A nanobody against replication factor A protein 3 from Bdelloidea

The surface this nanobody covers runs from the target's N-terminal segment, across the face of several strands, to a helical region rich in aromatic side chains and the C-terminal tail. The target is replication factor A protein 3 from Bdelloidea, and the sequence used may be just one domain of it. None of these binders has been made or assayed, so every structure and every effect on binding is computed.

Target sequence: MTHHYRINGSMIQQFSGKPVSIIGTVSKVHPSGNVLDLETSDQQHIVVRSSDHIVDVSPGNIIEVLGEVDNRNQIACDTIVTFESEQTANFDMDMYNQAVMLFQHYPQDYLVNL

Starting nanobody: QVQLQESGGGLVQAGGSLRLSCTVSGRSFLFLDMGWFRQAAGKGREFVAAMLPLFGLSYHTDSVKGRFTISKDSAKNTMYLQMNSLKPEDTAVYYCAHGNPLSTYKSEEEALNWGQGTQVTVSS

Backbone model:
Amino acid sequence: MTHHYRINGSMIQQFSGKPVSIIGTVSKVHPSGNVLDLETSDQQHIVVRSSDHIVDVSPGNIIEVLGEVDNRNQIACDTIVTFESEQTANFDMDMYNQAVMLFQHYPQDYLVNL
Amino acid sequence: QVQLQESGGGLVQAGGSLRLSCTVSGRSFLFLDMGWFRQAAGKGREFVAAMLPLFGLSYHTDSVKGRFTISKDSAKNTMYLQMNSLKPEDTAVYYCAHGNPLSTYKSEEEALNWGQGTQVTVSS
């Protein structure tokens, strides 16, 4: 089991080859069914590629993608987590992005011990 | 120091329900990745469900989807696991744990702190 770092679109290149978690909004599900375009928490557009057919995902959905940053700065997806619409109706993507940025600048042990 | 205390376990018949609680002391749980794990006799701990309390997001392992619901009460600094339609295979010690806010916590190796556990026994 792999511990995935929470990142936004701007951080992708520095996490090349690492397991990552990205929350974003689906902008397109490609006709092949194994690729989607995701708008990240900092409003960058990235490609997510799965070896399996992606099901139960539609444009406009907020999802979490667990995967690895590949050498083309795309996400090789292990898992897609979908959320109920009730959970996402009040989800503040801008606040989530600021939390991702804030935690990047502070040691994890320090934030946890606060 | 962060401390976690589970409660709500017990003996229940198959098809029944239980609600587990995990009360966090020492700091607000809002900035923690919070999770539930379980360990059946003779097996390793397995992931059950997790939440990001600040953002109201949660997710569950496939075997409990639709039956278990994770929730919170921020005023009580408490996370809950509502377990419905219980099956004998849900019998286990249930643990709450927390991980780092910078990472998705789904592995027992990444837990920073654990509760003592609460036994759930589902009879047929």
């Amino acid at each position: 089991m792999t511990h995935h770092y929470r990142i936004n679109g701007s951080m992708i290149q520095q996490f090349s080859g690492k397991p990552v978690s990205i929350i974003g909004t689906v902008s397109k599900v490609h006709p092949s069914g194994n690729v989607l375009d995701l708008e990240t928490s900092d409003q960058q557009h990235i490609v997510v590629r799965s070896s399996d057919h992606i099901v139960d995902v539609s444009p406009g959905n907020i999802i979490e993608v667990l995967g690895e940053v590949d050498n083309r700065n795309q996400i090789a997806c292990d898992t897609i987590v979908t959320f109920e619409s009730e959970q996402t109706a009040n989800f503040d993507m801008d606040m989530y992005n600021q939390a991702v940025m804030l935690f990047q600048h502070y040691p994890q042990d320090y934030l946890v011990n606060l | 120091q962060v401390q976690l205390q589970e409660s709500g376990g017990g003996l229940v018949q198959a098809g029944g329900s239980l609600r587990l609680s995990c009360t966090v002391s020492g700091r607000s749980f809002l900035f923690l990745d919070m999770g539930w794990f379980r360990q059946a006799a003779g097996k390793g701990r397995e992931f059950v469900a997790a939440m990001l309390p600040l953002f109201g997001l949660s997710y569950h392992t496939d075997s409990v989807k639709g039956r278990f619901t994770i929730s919170k009460d921020s005023a009580k600094n408490t996370m809950y696991l509502q377990m419905n339609s219980l099956k004998p295979e849900d019998t286990a010690v249930y643990y709450c744990a927390h991980g780092n806010p910078l990472s998705t916590y789904k592995s027992e190796e990444e837990a920073l702190n654990w509760g003592q556990g609460t036994q759930v026994t589902v009879s047929s």

Numbering runs sequentially along each chain and follows no antibody scheme. Substitutions are always in the binder, and each trial is compared with the current lead, initially the starting design.

At the start, the binder's CDR2 lays Phe55, Leu57 and Tyr59 on a hydrophobic patch that includes target Val81, Phe83, Phe91, Met95 and Tyr96. CDR3 makes backbone hydrogen bonds with target His4 and Arg6 and packs against target Phe103. In CDR1, Asp33 forms a salt bridge with target Arg6, and Arg27 holds the target's tail.

Trial 1 changes leucine 57 to phenylalanine, proline 101 to serine and serine 103 to threonine, and computed binding goes down sharply. Binder Leu57 had rested on target Phe83 and Phe91, Pro101 on target Phe103, and Ser103 had hydrogen-bonded to target His3. The variant cannot be placed with confidence, so its contacts are unknown, but disturbing two hydrophobic contacts together is a plausible cause.

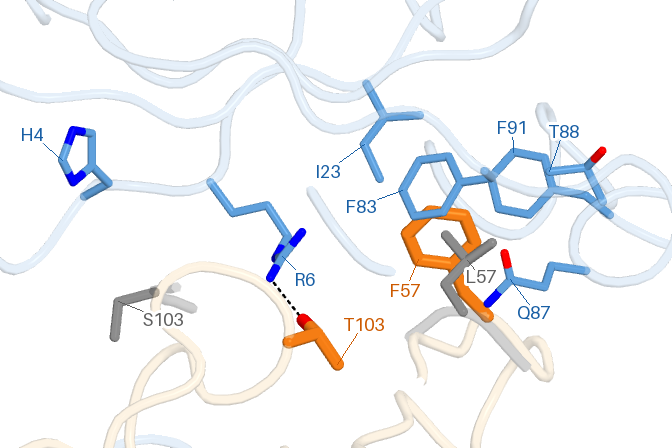
Leucine 57 to phenylalanine and serine 103 to threonine near target His4, Arg6, Phe83 and Phe91, with old side chains gray, new ones orange and target residues blue. Each close-up shows one of several predicted models, with close polar atoms joined by dashes; a bond that most other predictions lack is treated as absent in the text.

Trial 2 combines phenylalanine 31 to leucine, leucine 57 to histidine and glutamate 110 to glycine. It comes out far behind in the prediction, with no dependable structure. Binder Phe31 had only grazed target Phe103, while Glu110 had leaned on target His3. Polar histidine may be a poor partner for the aromatic rings around binder position 57, and glycine may loosen CDR3.

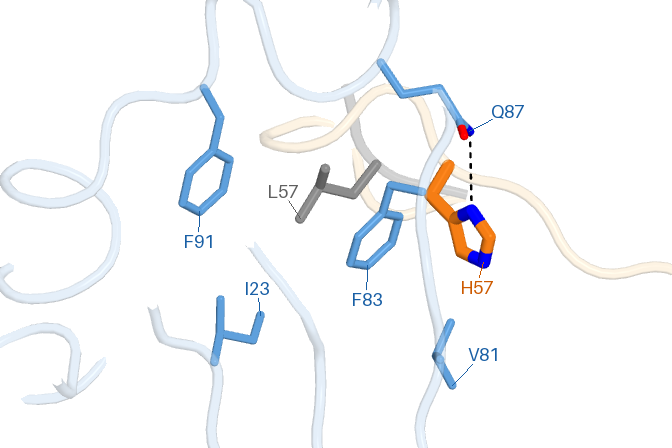
Leucine 57 to histidine beside target Ile23, Phe83 and Phe91.

Trial 3, leucine 57 to tryptophan with serine 58 to tyrosine, is disfavored by the calculation. Two large rings replace the leucine on target Phe83 and Phe91 and the serine that hydrogen-bonded to target Gln87. Crowding is a reasonable guess, though the binding mode is too uncertain to show it.

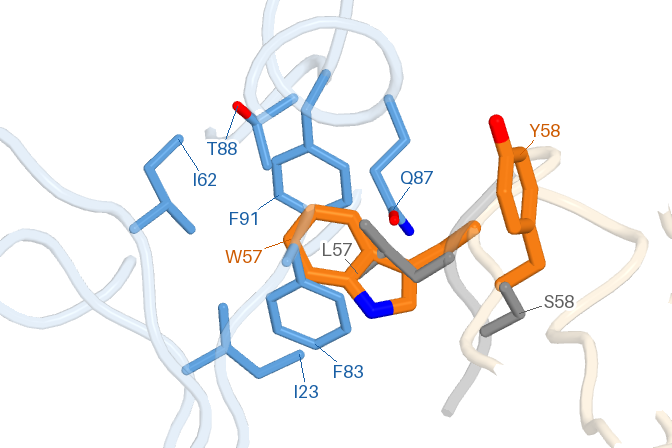
Leucine 57 to tryptophan and serine 58 to tyrosine near target Phe83, Gln87 and Phe91.

In trial 4, phenylalanine 55 to leucine, glycine 56 to threonine and threonine 104 to aspartate send computed binding steeply down. Binder Phe55 had covered target Phe91, Met95, Tyr96 and Ala99, and Gly56 had brushed target Gln87. Binder Thr104 had bonded to target His4 and Arg6 and packed on target Leu66. No reliable complex emerges, but a charge beside that leucine could be costly, as could a branched residue in place of a loop glycine.

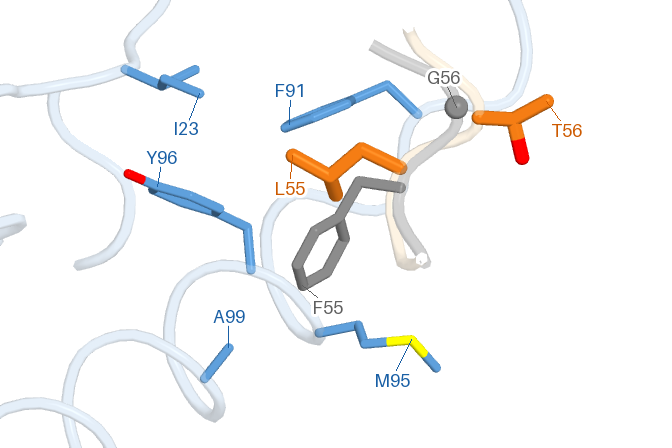
Phenylalanine 55 to leucine and glycine 56 to threonine near target Phe91, Met95, Tyr96 and Ala99.

Trial 5 takes aspartate 33 to asparagine, tyrosine 59 to arginine and serine 103 to arginine, and is strongly disfavored by the calculation. The old side chains supplied the salt bridge to target Arg6, packing on target Val81 and Phe83, and a hydrogen bond to target His3. The variant's position is unresolved. Added positive charge near target Arg6 may be unwelcome, and arginine is a poor substitute for a ring on a hydrophobic surface.

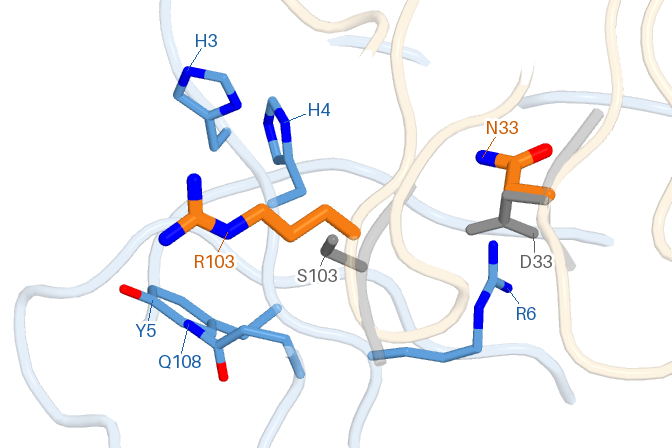
Serine 103 to arginine and aspartate 33 to asparagine near target His3, Tyr5 and Arg6.

With phenylalanine 55 to tryptophan and leucine 102 to isoleucine, trial 6 comes out behind in the prediction. Tryptophan may be too bulky against target Phe91, Met95 and Tyr96. Isoleucine branches close to a backbone that had bonded to target Arg6, and reshapes a side chain that lay on target Phe103 and Gln108. Without a trustworthy model, either could be responsible.

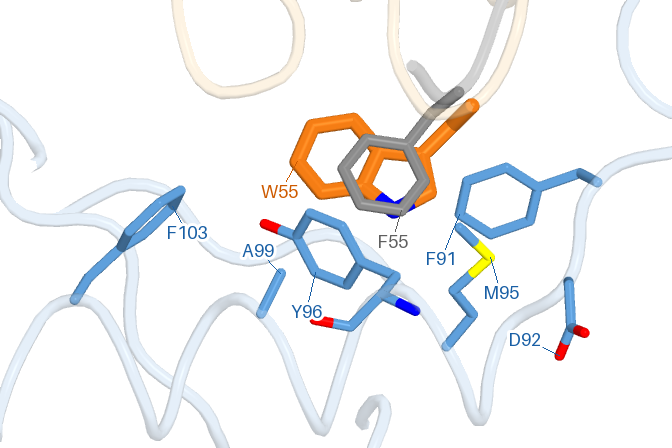
Phenylalanine 55 to tryptophan against target Phe91, Met95, Tyr96 and Ala99.

Trial 7 changes glycine 56 to asparagine, serine 58 to arginine and serine 103 to tyrosine, and computed binding goes up. Binder Tyr103 packs on both His3 and Tyr5 of the target, where serine reached only the histidine. Binder Arg58 lies against target Gln87 and bonds to it through its own backbone, while Asn56 only skims that residue. Binder Tyr59 gains a hydrogen bond to target Glu64, although Thr104 loses its bond to target Arg6. The broader packing probably helps, but the credit is shared, and all three substitutions enter the current lead.

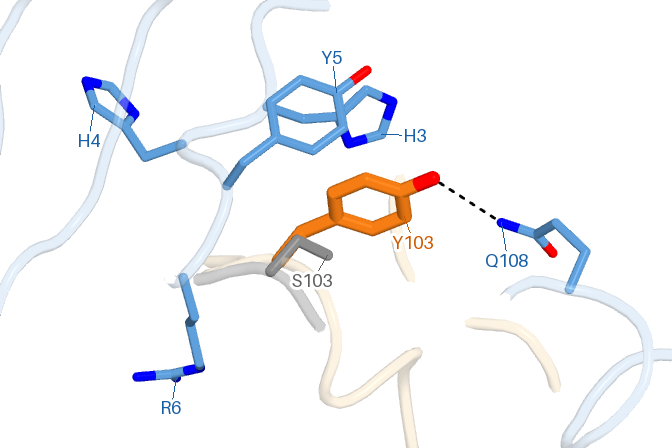
Serine 103 to tyrosine beside target His3, His4, Tyr5 and Arg6.

Trial 8, phenylalanine 55 to valine with threonine 104 to proline, is favored by the calculation. Binder Val55 gives up target Ala99, keeps Phe91, Met95 and Tyr96, and adds a backbone hydrogen bond with target Asp92. Binder Asn56 and Leu57 now reach target Asn90 and Ile23 respectively, as though the smaller side chain lets CDR2 settle closer. Binder Pro104, lacking an amide hydrogen, loses the backbone bond to target His4 but packs on target Arg6 and Ser21. Both substitutions are carried forward.

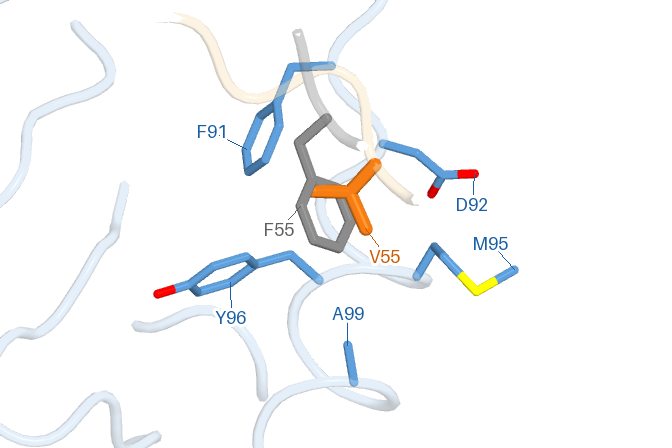
Phenylalanine 55 to valine near target Phe91, Asp92, Met95 and Tyr96.

Computed binding goes down heavily in trial 9, which pairs arginine 27 to threonine with leucine 57 to phenylalanine. Binder Arg27 had lain on target Val112, which a short threonine may not reach. Binder Leu57 had nestled among target Ile23, Phe83, Phe91 and Tyr96, where a rigid ring may fit badly. The prediction offers no credible arrangement to check either idea.

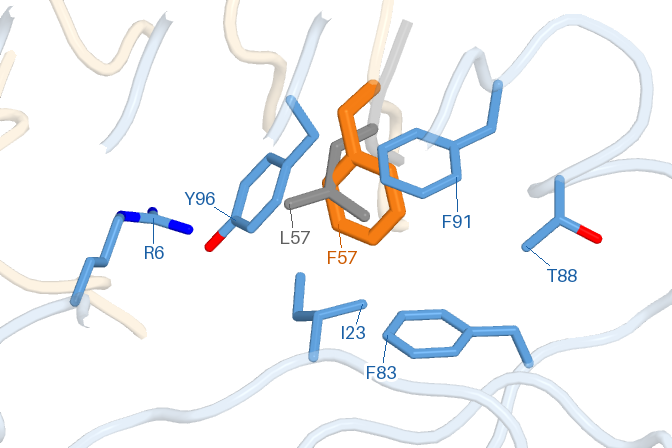
Leucine 57 to phenylalanine among target Ile23, Phe83, Phe91 and Tyr96.

Trial 10 makes two reversions, valine 55 to phenylalanine and tyrosine 103 to serine, and comes out behind in the prediction. Binder Phe55 regains target Ala99 but loses the backbone bond with target Asp92, and its neighbors let go of target Asn90 and Ile23. Binder Ser103 keeps a hydrogen bond to target His3 but cannot cover Tyr5. This supports valine and tyrosine as a pair without separating their contributions.

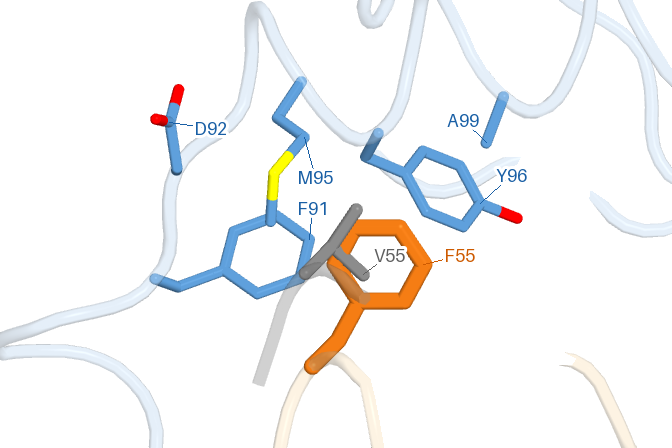
Valine 55 to phenylalanine near target Phe91, Asp92, Met95 and Ala99.

Trial 11, leucine 52 to glycine with leucine 57 to valine, is heavily disfavored by the calculation, and no clear docking is found. Glycine removes the side chain that packed on target Arg6, and valine shortens the one lying on target Phe83 and Phe91. Together they probably leave gaps under CDR2.

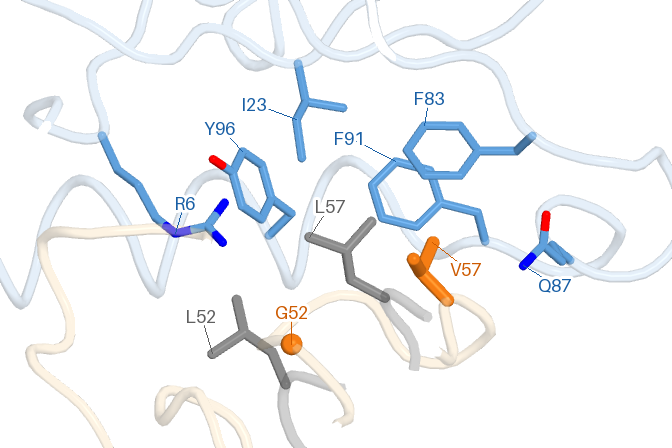
Leucine 57 to valine and leucine 52 to glycine near target Arg6, Ile23, Phe83 and Phe91.

Trial 12 couples leucine 57 to phenylalanine with asparagine 113 to isoleucine, and computed binding goes down a long way. Binder Asn113 had touched Leu114 in the target's tail, and the new contacts cannot be read. Phenylalanine at binder position 57 has now fared poorly with different partners, which suggests that the shape of leucine matters.

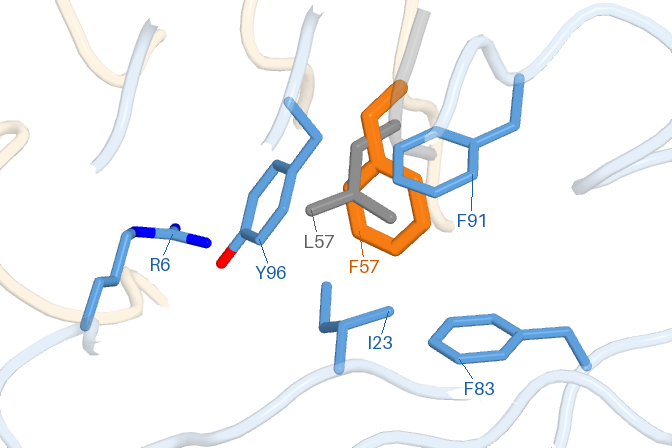
Leucine 57 to phenylalanine near target Arg6, Ile23, Phe83 and Phe91.

In trial 13, proline 104 to leucine and lysine 106 to isoleucine leave the design far behind in the prediction. Binder Leu104 recovers the backbone bond with target His4, bonds to target Arg6 and packs on target Glu64 and Leu66. Binder Ile106 makes no lasting contact, where lysine had grazed target Val81. Packing on target Asn90, Val81 and Pro107 is lost elsewhere, but other contacts appear, and the balance does not explain so large a drop.

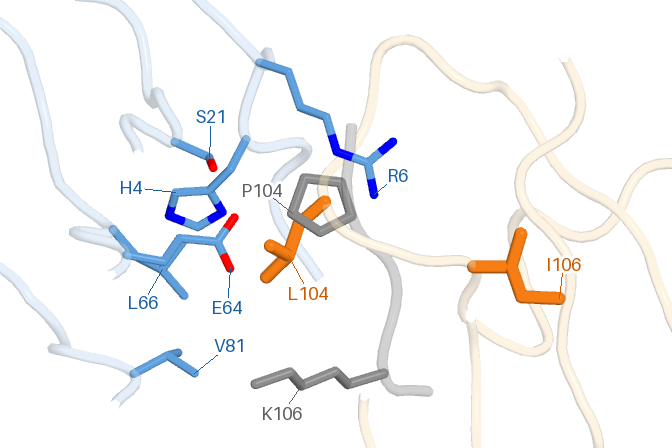
Proline 104 to leucine and lysine 106 to isoleucine near target His4, Arg6, Glu64, Leu66 and Val81.

Trial 14 changes aspartate 33 to proline and proline 104 to glutamine, and computed binding goes up sharply. Binder Gln104 restores the backbone bond with target His4 and extends its packing from target Arg6 and Ser21 to Glu64 and Leu66. Leucine restored that bond too, so the polar tip of glutamine may be what suits this partly charged site. Binder Pro33 has no stable target contact, so the salt bridge to target Arg6 is dispensable in this setting. Elsewhere, binder Phe31 gains packing on target Phe103 and Leu54 on target Met95, while Leu57 leaves target Ile23. Either substitution could drive the gain, and both join the current lead.

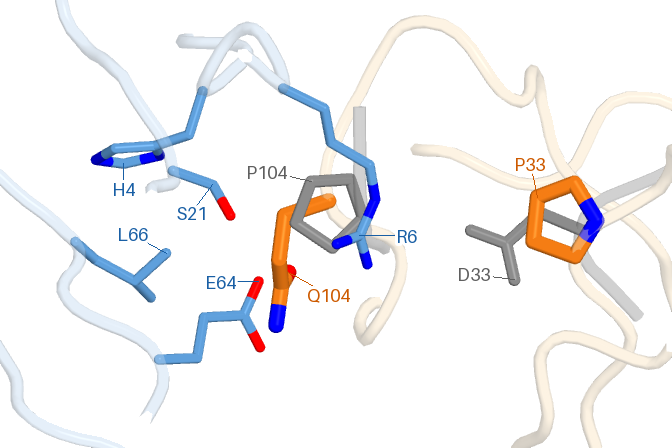
Proline 104 to glutamine and aspartate 33 to proline near target His4, Arg6, Ser21, Glu64 and Leu66.

Trial 15, proline 101 to serine with tyrosine 103 to phenylalanine, is strongly disfavored by the calculation. Binder Pro101 had packed on target Phe103 and Leu111, whereas serine merely brushes target Arg6. The binder's new phenylalanine holds none of the tyrosine's contacts along target His3 to Arg6. CDR1 and CDR2 lose contacts too, suggesting a wider shift that cannot be pinned on the missing hydroxyl alone.

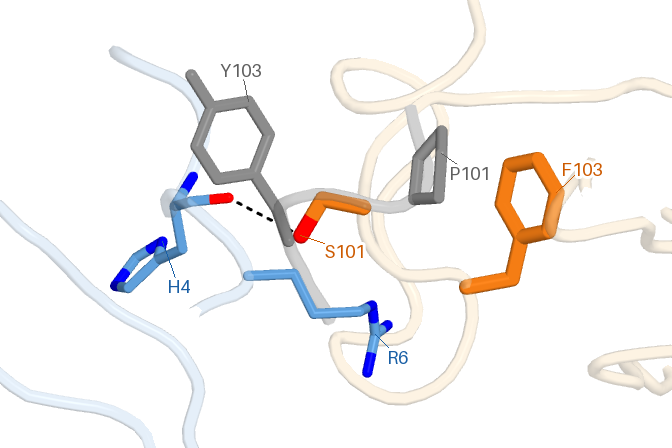
Proline 101 to serine and tyrosine 103 to phenylalanine near target His4 and Arg6, with the old binder laid onto the new pose.

Leucine 57 to alanine and leucine 102 to valine put trial 16 far behind in the prediction, with no convincing complex. Binder Leu57 had covered target Phe83 and Phe91. Binder Leu102 had packed on target Phe103, Gln104 and Leu111, its backbone bonding to target Arg6 and Gln104. Shortening both presumably gives up too much buried surface.

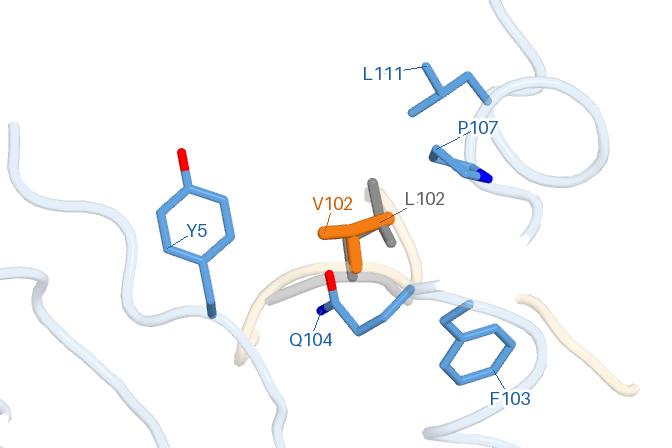
Leucine 102 to valine near target Phe103, Gln104 and Leu111.

Trial 17 changes leucine 52 to glycine and leucine 102 to arginine, and computed binding goes down steeply. Binder Leu52 now rests on target Tyr96, a contact glycine cannot supply, and arginine brings a charge to the nonpolar site by target Phe103 and Leu111. Both explanations are inferences, since the variant's placement is uncertain.

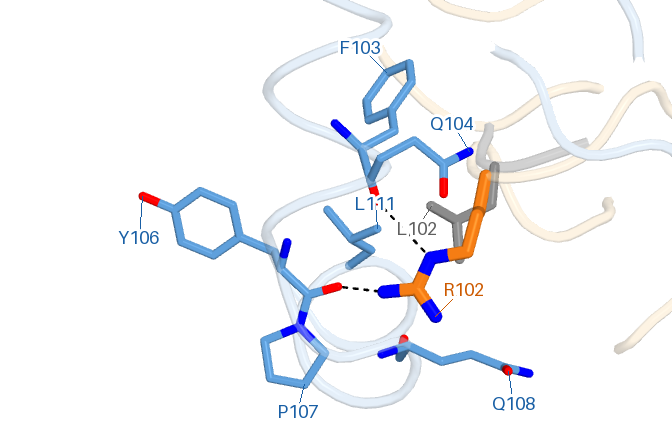
Leucine 102 to arginine near target Phe103, Gln104, Gln108 and Leu111.

Trial 18, tyrosine 103 to leucine with tyrosine 105 to glutamine, comes out far behind in the prediction. Binder Leu103 still packs on target His3 and Tyr5 but loses target His4 and the backbone bond to Arg6. Binder Tyr105 had only slight contact with target Arg6, and glutamine keeps none. These losses seem modest for the outcome, so the tyrosines may also support the shape of CDR3.

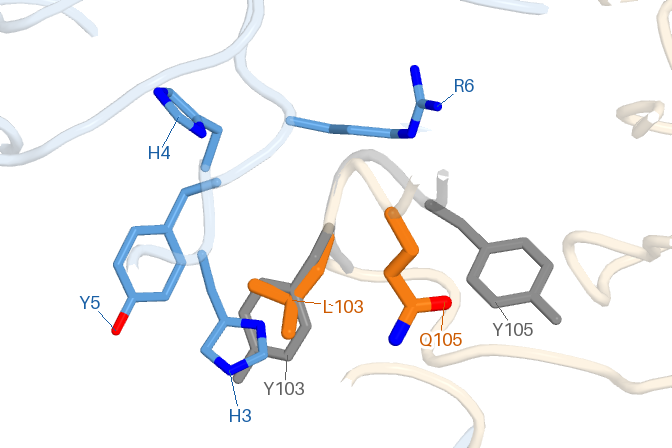
Tyrosine 103 to leucine and tyrosine 105 to glutamine beside target His3, His4, Tyr5 and Arg6.

The best design overall is that of trial 14, which comes out far ahead of the start in the prediction and has a confidently modelled interface. It carries the new binder residues Pro33, Val55, Asn56, Arg58, Tyr103 and Gln104.

Final nanobody: QVQLQESGGGLVQAGGSLRLSCTVSGRSFLFLPMGWFRQAAGKGREFVAAMLPLVNLRYHTDSVKGRFTISKDSAKNTMYLQMNSLKPEDTAVYYCAHGNPLYQYKSEEEALNWGQGTQVTVSS

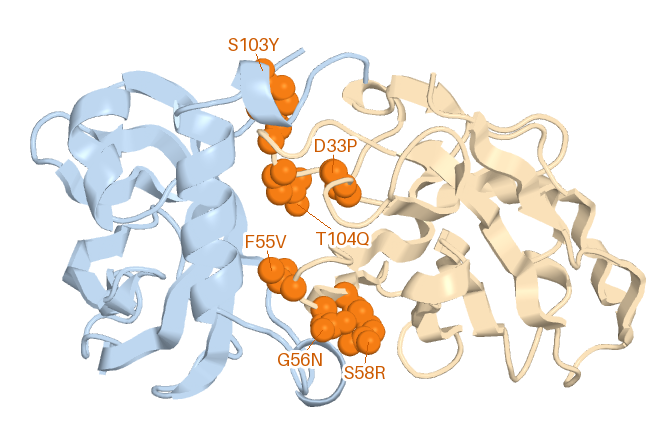
The whole final complex, with the target pale blue, the binder pale orange and the side chains that differ from the start as orange spheres.

What the predictions favor on this target is closely fitted hydrophobic packing alongside backbone hydrogen bonds, with the caution that no substitution was tried alone. In CDR2, that means a compact valine at 55 against target Phe91, Met95 and Tyr96, leucines at 52 and 57, asparagine at 56 on target Asn90, and arginine at 58 along target Gln87. Binder Tyr59 offers a ring to target Val81 and Phe83 and hydrogen bonds to target Arg6 and Glu64.

In CDR3, the predictions favor Pro101 and Leu102 against target Phe103 and Leu111, tyrosine at 103 along target His3 to Tyr5, and a long, neutral, polar glutamine at 104, with the loop's backbone bonded to target His4 and Arg6. In CDR1, Phe31 covers target Phe103 and Arg27 holds the tail, while the salt bridge from position 33 need not be kept. The changes to avoid, going by the combinations that came out behind, are enlarging or shrinking binder Leu57, stripping the side chain from Leu52, replacing Pro101, Leu102 or Tyr103, and putting charge on the target's hydrophobic patches.